Target, an acyl carrier protein from Burkholderia (possibly a single domain of it): MEIEKSIAEFLKRNSGSDEIISADDVFRSGLVNSLFAMQIVMFVQREFEIVISDADLTIDNFKNFEAIVDLVRRKRGGRVVTA

Starting binder, a nanobody: QVQLQESGGGLVAAGGSLRLSCAASGNSFRILIAGWYRQAPGKERELVASIFGAGETEYADSVKGRFTISRDNAKNTVYLAMASLKPEDTAVYYCAALLLRTSYSSSDGSGAYQYWGQGTQVTVSS

Folding the sequences together gives this model.
Amino acid sequence: MEIEKSIAEFLKRNSGSDEIISADDVFRSGLVNSLFAMQIVMFVQREFEIVISDADLTIDNFKNFEAIVDLVRRKRGGRVVTA
Amino acid sequence: QVQLQESGGGLVAAGGSLRLSCAASGNSFRILIAGWYRQAPGKERELVASIFGAGETEYADSVKGRFTISRDNAKNTVYLAMASLKPEDTAVYYCAALLLRTSYSSSDGSGAYQYWGQGTQVTVSS
């Protein structure tokens, strides 16, 4: 499954807004709060079989669509196994 | 079972202070994201403050400079220090957290799961 397509569909479905894909900063624009950020983390971990660490959880990594895609790509390339 | 338990709510005079705690009970886990949310009668639930895994925080404009979110990872506890309280802060305050288990069971998955507390009432008298 293509990472970008899957993330875009999730974001649109769960935010109720198509503009979330083009927003520069979804937190400052009010499109996303920390609850939605929690849903994003749960989704990407399950969908792409990655583990998100506390160090990965910065506002910059989740501020927009491109940031989330880049985070997922990085975590898949450097998969971390937790005990 | 993992449960989030809020405490520290109550009745306080305007200008006063309270400290809310949200403690996770259960086995080993790591807080990935935590937040405090509130809902006043007749209003929608709103973000108050959140703290991310790397330590960054975010606050609603209405509470900036008065409230501080923090966490103690050794105790799996998140705090909300509330100062200069106003009657407008009256609400039920809820804690929500995304917790990552530090060890896996034999089930098909692991990773982070979202949990909610039951809520604690904060009432600020004028």

Residues are numbered sequentially along each chain, not by an antibody scheme. All structures and binding outcomes here are computed, not measured.

The site is largely helical. Binder Ile33, Phe52 and Leu98 cover a hydrophobic patch that includes target Ala37, Met38, Val41, Met42, Leu57 and Ile59, with polar contacts to target Ser34 and Asp54 nearby. Each candidate is compared with its parent, the best design so far.

## Candidate 1

Leucine replaces Gly109 and arginine replaces Ser110, two CDR3 residues without lasting target contact. Predicted binding increases, and both changes carry forward. Leu109 lies against target Ile52, Ser53, Asp54 and Leu57, and Arg110 against Gln45 and Val51. Their backbones hydrogen-bond to Gln45, and that of Leu109 also to Ile52. Recruiting this idle loop probably helps, though the two changes cannot be separated.

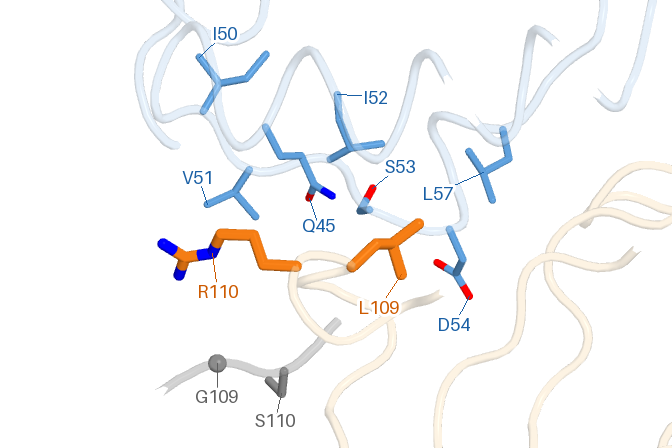
Leu109 and Arg110 near target Gln45, Val51, Ile52 and Asp54, with old side chains gray, new ones orange and target residues blue. The close-ups each come from a single predicted structure, whose polar contacts are dashed; some don't hold up in repeat predictions, and the text doesn't count them.

## Candidate 2

Asparagine replaces CDR2 Phe52, which contacts target Val32, Ala37 and Ile59, and arginine replaces CDR3 Leu98, which contacts Met38, Val41 and Met42. Put simply, the binder is predicted to hold far less tightly. No reliable pose emerges, plausibly because polar groups now face hydrophobic surface at both positions.

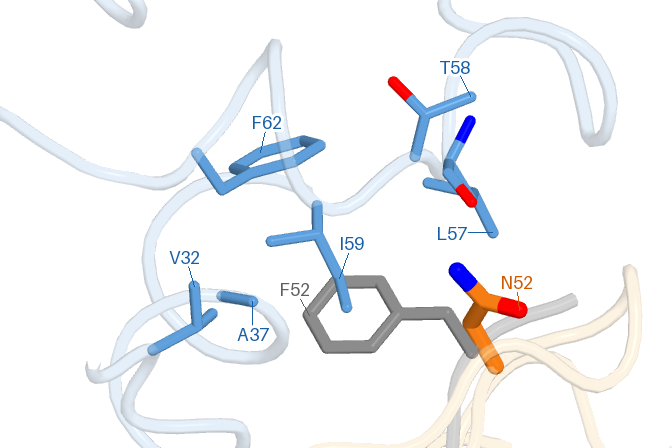
Asn52 overlaid on the parent's pose, near target Val32, Ala37 and Ile59.

## Candidate 3

Methionine replaces CDR1 Ile33, which contacts target Ser34, Ala37, Met38 and Leu57. Tyrosine replaces CDR2 Glu56, which lies along Thr58 and Ile59 and hydrogen-bonds to the Ile59 backbone. Predicted affinity falls far below the parent's. The pose shifts, Met33 loses Ser34, and Tyr56 reaches Phe27 but drops the hydrogen bond. Either change may be responsible.

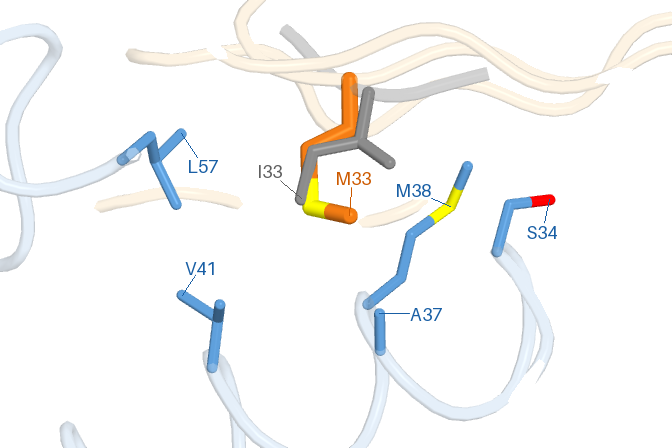
Methionine in place of Ile33, beside target Ala37, Met38 and Leu57.

## Candidate 4

Leucine replaces CDR2 Tyr59, which grazes target Leu31, and glutamate replaces CDR3 Asp108, which contacts Val51. Relative to the parent, modelled affinity decreases. Neither new residue engages the target, and binder Leu109 loses its backbone hydrogen bonds, suggesting a disturbed CDR3.

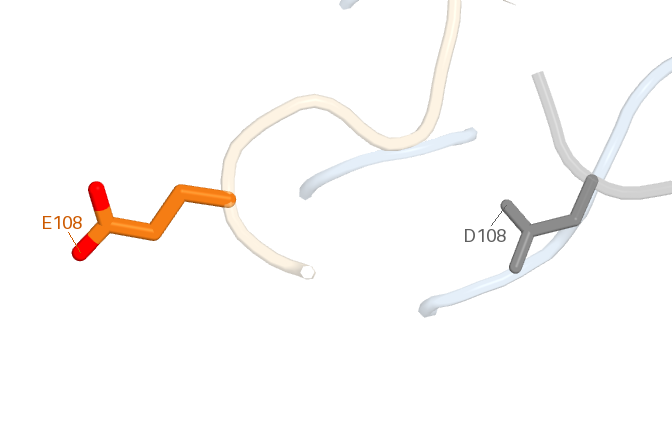
Glutamate in place of Asp108, with no target residue close enough to draw.

## Candidate 5

Arginine replaces CDR3 Leu100, which makes no lasting contact. The model expects improved binding, and this becomes the parent. Arg100 hydrogen-bonds to target Gln45 and the Ile52 backbone, while binder Arg30 regains a salt bridge with Asp54. A long hydrogen-bond donor apparently suits this polar edge, where leucine's side chain can form no such bonds.

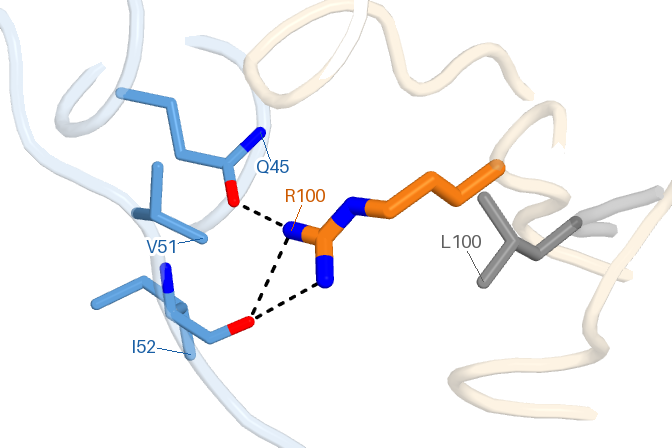
Arginine in place of Leu100, near target Gln45, Val51 and Ile52.

## Candidate 6

Lysine replaces CDR1 Ala34, which grazes target Met38, and serine replaces Leu109, now only lightly against Gln45 and Val51. Glutamines replace CDR2 Ala54, backbone-paired with Asp54 and Leu57, and Glu56, bonded to the Ile59 backbone. Predicted binding drops sharply. The bonds to Leu57 and Ile59 disappear, Ser109 disengages, and binder Arg110 releases Gln45. Both CDR2 and CDR3 seem to loosen, with no single cause identifiable.

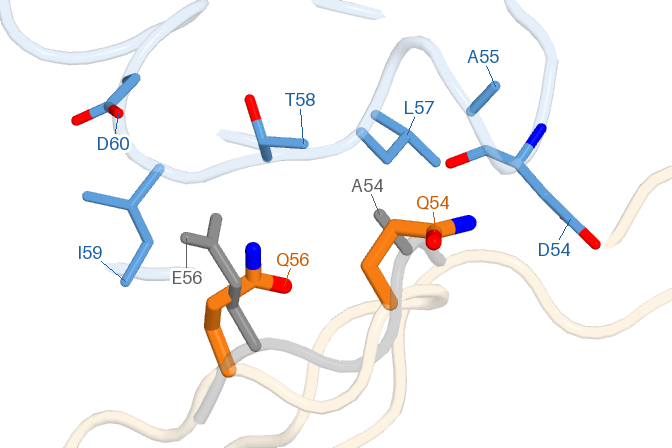
Glutamines in place of Ala54 and Glu56, along target Asp54, Leu57 and Ile59.

## Candidate 7

Glutamine replaces CDR2 Ser50, which just reaches target Ser34. This binder is predicted to stick less tightly. Gln50 hydrogen-bonds to Ser34, but binder Phe52 loses Ser34 and Leu57. The longer side chain may gain its bonds at its neighbor's expense.

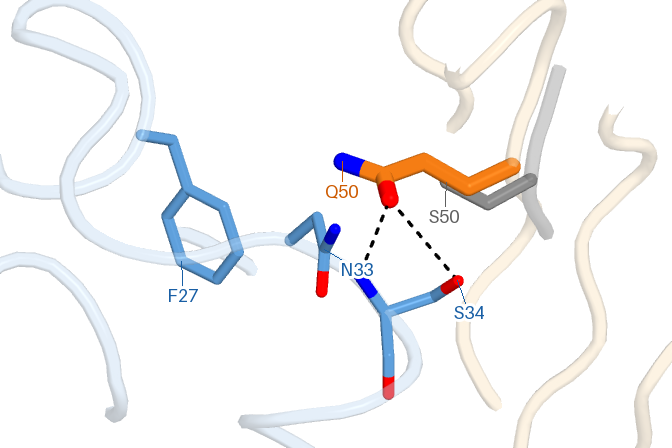
Glutamine in place of Ser50, near target Phe27, Asn33 and Ser34.

## Candidate 8

Asparagines replace CDR1 Arg30, salt-bridged to target Asp54, and CDR2 Gly53, which skims Asp54 and Leu57. Methionine replaces Ile33 and valine replaces Leu98, both on the hydrophobic patch. Computed affinity is greatly diminished. The pose moves: Asn30 disengages, Met33 loses Ala37 and Met38, and the shorter Val98 keeps only Met38. Poorer coverage of the patch is a likely contributor.

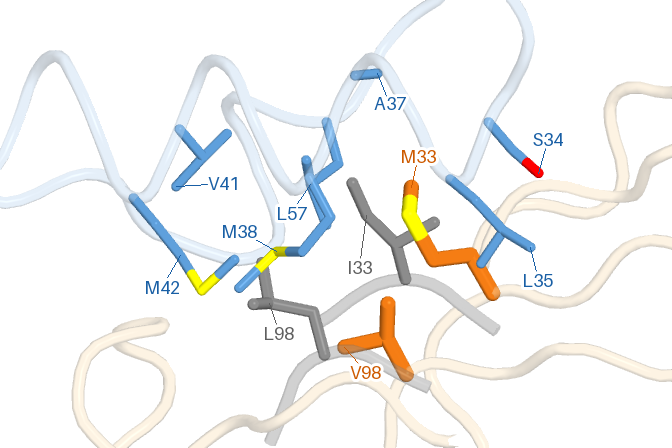
Met33 and Val98 facing target Ser34, Met38, Val41 and Leu57.

## Candidate 9

Leucine replaces Ser50, at the margin of target Ser34. Modelled affinity decreases against the parent. Leu50 only brushes Ala37 and Met38, Phe52 loses Ser34, and the hydrogen bond from binder Tyr37 moves to the Ser34 backbone. As with glutamine, added bulk appears to unsettle the neighbors.

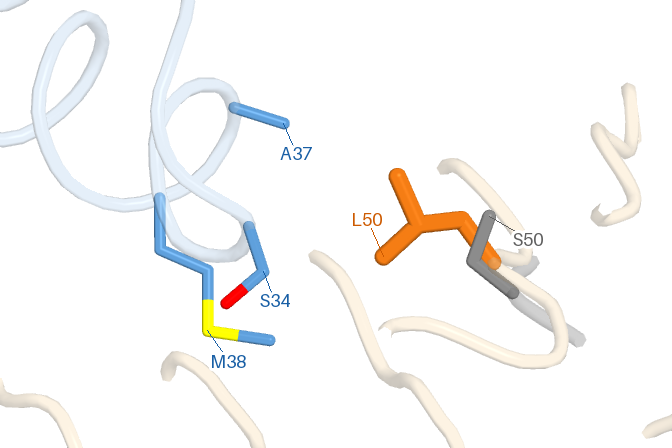
Leucine in place of Ser50, near target Ser34, Ala37 and Met38.

## Candidate 10

In CDR1, tyrosine replaces Leu32, which contacts target Leu57, and leucine replaces Ala34, near Met38. In CDR3, lysine replaces Leu98 on the hydrophobic patch, and phenylalanine replaces Arg100, bonded to Gln45 and Ile52. The model expects much weaker binding and cannot place the binder reliably. A charge on the patch and the removal of arginine's donor groups are both plausible causes.

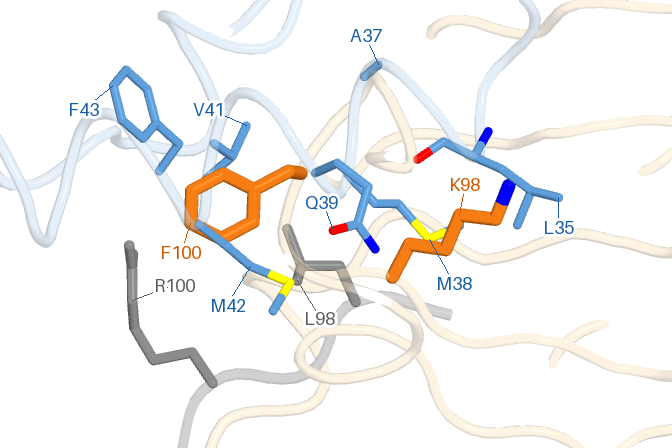
Lys98 and Phe100 overlaid on the parent's pose, with target Met38, Val41 and Met42.

## Candidate 11

Phenylalanine replaces Ala34, near target Met38, and tryptophan replaces CDR2 Glu58, which contacts Ile59. Methionine replaces CDR3 Ala96, which skims Leu35 and Met38, and serine replaces Arg110, which spans Gln45, Glu49, Ile50 and Val51. Predicted binding shows a large decrease. Without a dependable pose, crowding by the larger residues and loss of Arg110's contacts remain conjectures.

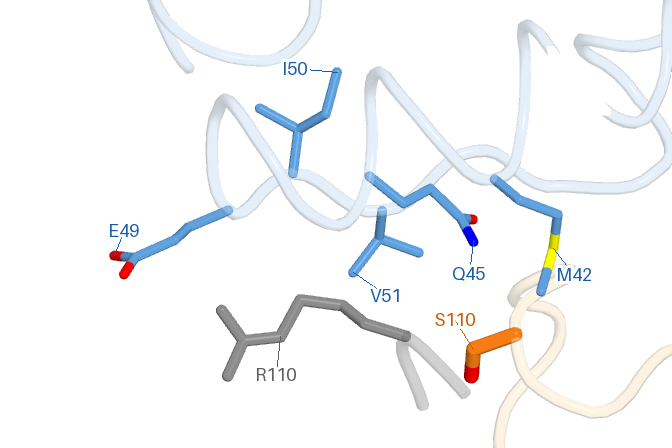
Serine in place of Arg110, with target Gln45, Glu49, Ile50 and Val51.

## Candidate 12

Serine replaces Asp108, which no longer contacts the target in this parent. The binder is predicted to stick about as before, and the parent is kept. Ser108 also stays clear of the target, so the charge here seems dispensable.

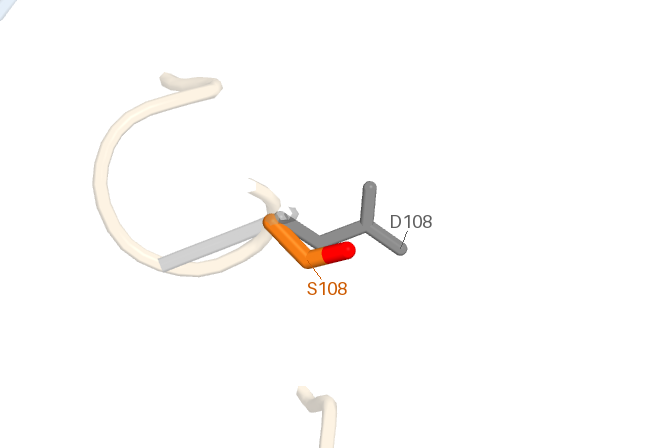
Serine in place of Asp108, with no target residue near enough to show.

## Candidate 13

Tyrosine replaces CDR1 Phe29 and serine replaces Asp108, both out of contact. Aspartate replaces Glu56, bonded to the target Ile59 backbone, and glutamate replaces CDR3 Tyr113, which grazes Met42. Predicted affinity improves over the parent, and all four changes carry forward. Asp56 preserves the hydrogen bond with a shorter side chain, and binder Ala54 gains contact with Ala55. Ser108 alone was neutral, and the contacts do not reveal which change supplies the gain.

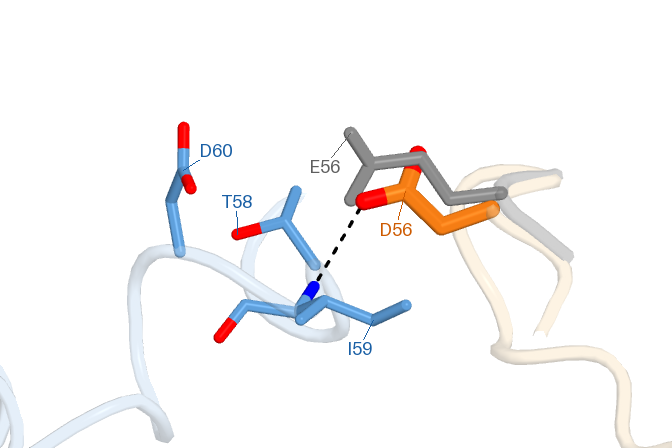
Aspartate in place of Glu56, beside target Thr58, Ile59 and Asp60.

## Candidate 14

Threonine replaces Ser50, near target Ser34, and leucine replaces Asp56, which contacts Thr58 and bonds to the Ile59 backbone. Modelled affinity decreases steeply. Thr50 meets Ser34 as Phe52 loses it. Leu56 still touches Ile59 but cannot supply the hydrogen bond, and Ala54 loses its backbone bond to Asp54. Both changes may disturb the seating of CDR2.

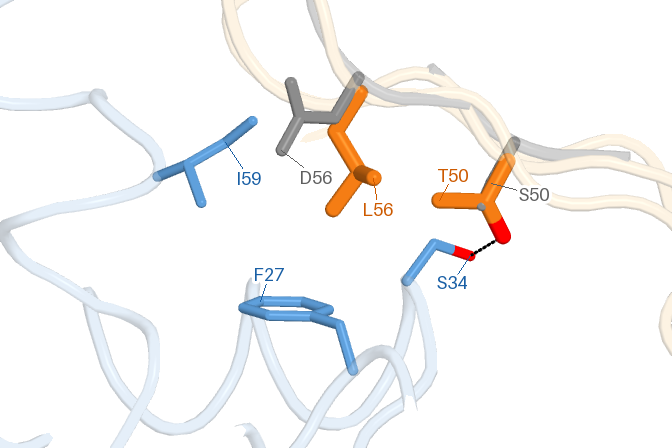
Thr50 and Leu56 near target Phe27, Ser34 and Ile59.

## Candidate 15

Alanine replaces Leu32, which rests on target Leu57, and tyrosine returns in place of Glu113, at the fringe of Met42. The model expects greatly diminished binding. Tyr113 contacts Met42, but Ala32 scarcely reaches Leu57, and the bonds from binder Ala54 to Asp54 and Arg100 to Gln45 are lost. Thinner cover over Leu57 may matter, although the reversion could also contribute.

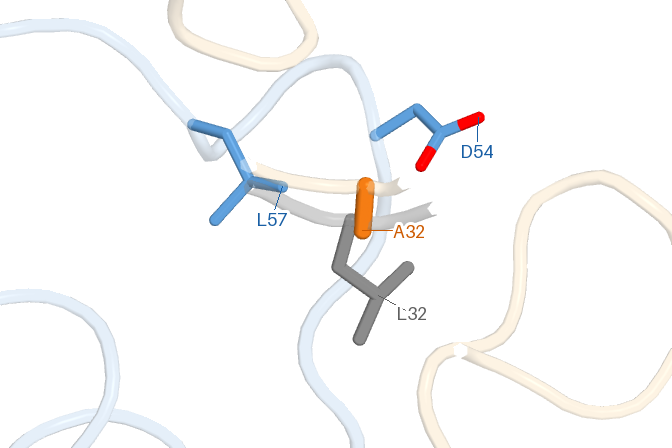
Alanine in place of Leu32, near target Asp54 and Leu57.

## Candidate 16

Isoleucine replaces Ala34, which lightly touches target Met38. Predicted binding is essentially unchanged, and the parent stays. Ile34 makes no lasting contact, while binder Ser50 and Glu58 gain hydrogen bonds to Ser34. The position appears to tolerate some bulk without benefiting.

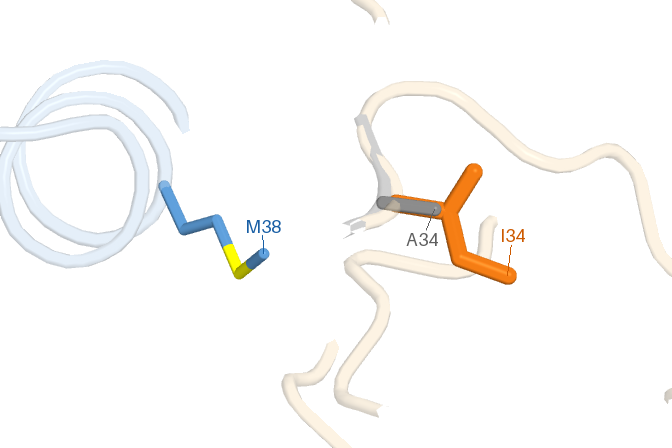
Isoleucine in place of Ala34, near target Met38.

## Candidate 17

Tryptophans replace Arg30, salt-bridged to target Asp54, and Phe52, which contacts Phe27, Ser34, Ala37, Leu57 and Ile59. Aspartate replaces Glu58, which contacts Phe27 and Asn33 and bonds to the Ser34 backbone, and proline replaces Glu113, near Met42. The binder is predicted to stick far less tightly. Trp52 extends to Thr58 and Phe62, but the salt bridge and Glu58's contacts vanish, and Pro113 sits clear of the target. The polar losses may outweigh the wider aromatic contact.

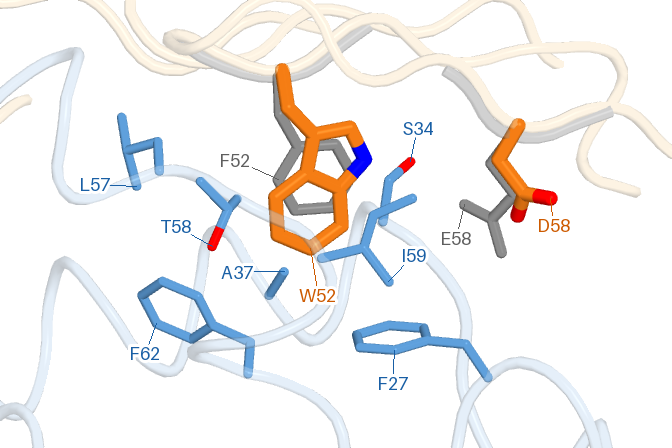
Trp52 and Asp58 among target Phe27, Ser34, Leu57, Ile59 and Phe62.

## Candidate 18

Tyrosine replaces Ser50, just within reach of target Ser34. Predicted affinity falls below the parent's. Tyr50 contacts Phe27 and Ser34, while Phe52 exchanges Ser34 for Thr58 and Phe62. Every larger residue tried here costs Phe52 its Ser34 contact, suggesting limited room.

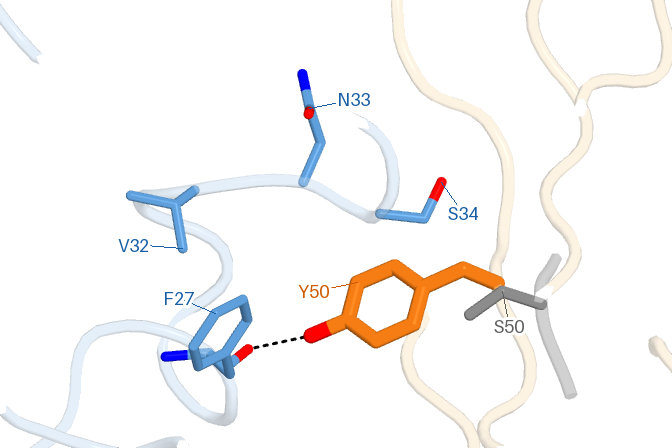
Tyrosine in place of Ser50, near target Phe27, Asn33 and Ser34.

## What the predictions favor

Candidate 13 is the best design overall, with a confidently modelled interface and much stronger predicted binding than the starting binder. It carries Tyr29, Asp56, Arg100, Ser108, Leu109, Arg110 and Glu113.

Final sequence: QVQLQESGGGLVAAGGSLRLSCAASGNSYRILIAGWYRQAPGKERELVASIFGAGDTEYADSVKGRFTISRDNAKNTVYLAMASLKPEDTAVYYCAALLRRTSYSSSSLRGAEQYWGQGTQVTVSS

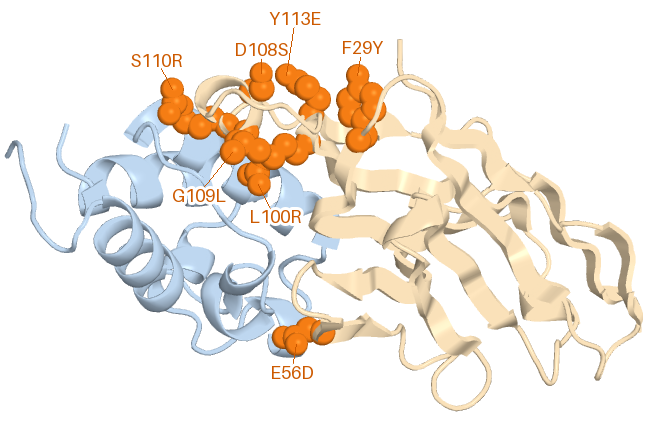
The final complex, with the target pale blue, the binder pale orange and side chains that differ from the start as orange spheres.

The predictions favor hydrophobic side chains over the target's central patch: binder Leu32 and Ile33 on Leu57, Phe52 between Phe27, Ala37 and Ile59, and Leu98 on Met38, Val41 and Met42. Replacements here all fare badly, though always alongside other changes. Framework Tyr37 and Trp116 add contact with target Leu35.

Around the patch, they favor polar partners: binder Arg30 for target Asp54, Ala54 for backbone pairing with Asp54 and Leu57, an acidic residue at 56 for the Ile59 backbone, and Glu58 for the Ser34 backbone. CDR3 does best when it engages the target from Gln45 to Ile52, through Arg100, the only single change predicted to help, and the Leu109 and Arg110 pair.

Binder positions 34 and 108 allow some variation. The predictions argue against enlarging Ser50 and, less directly, against placing a charge at 98 or removing the carboxylate at 56, since new contacts are of little use when they displace those already holding the interface.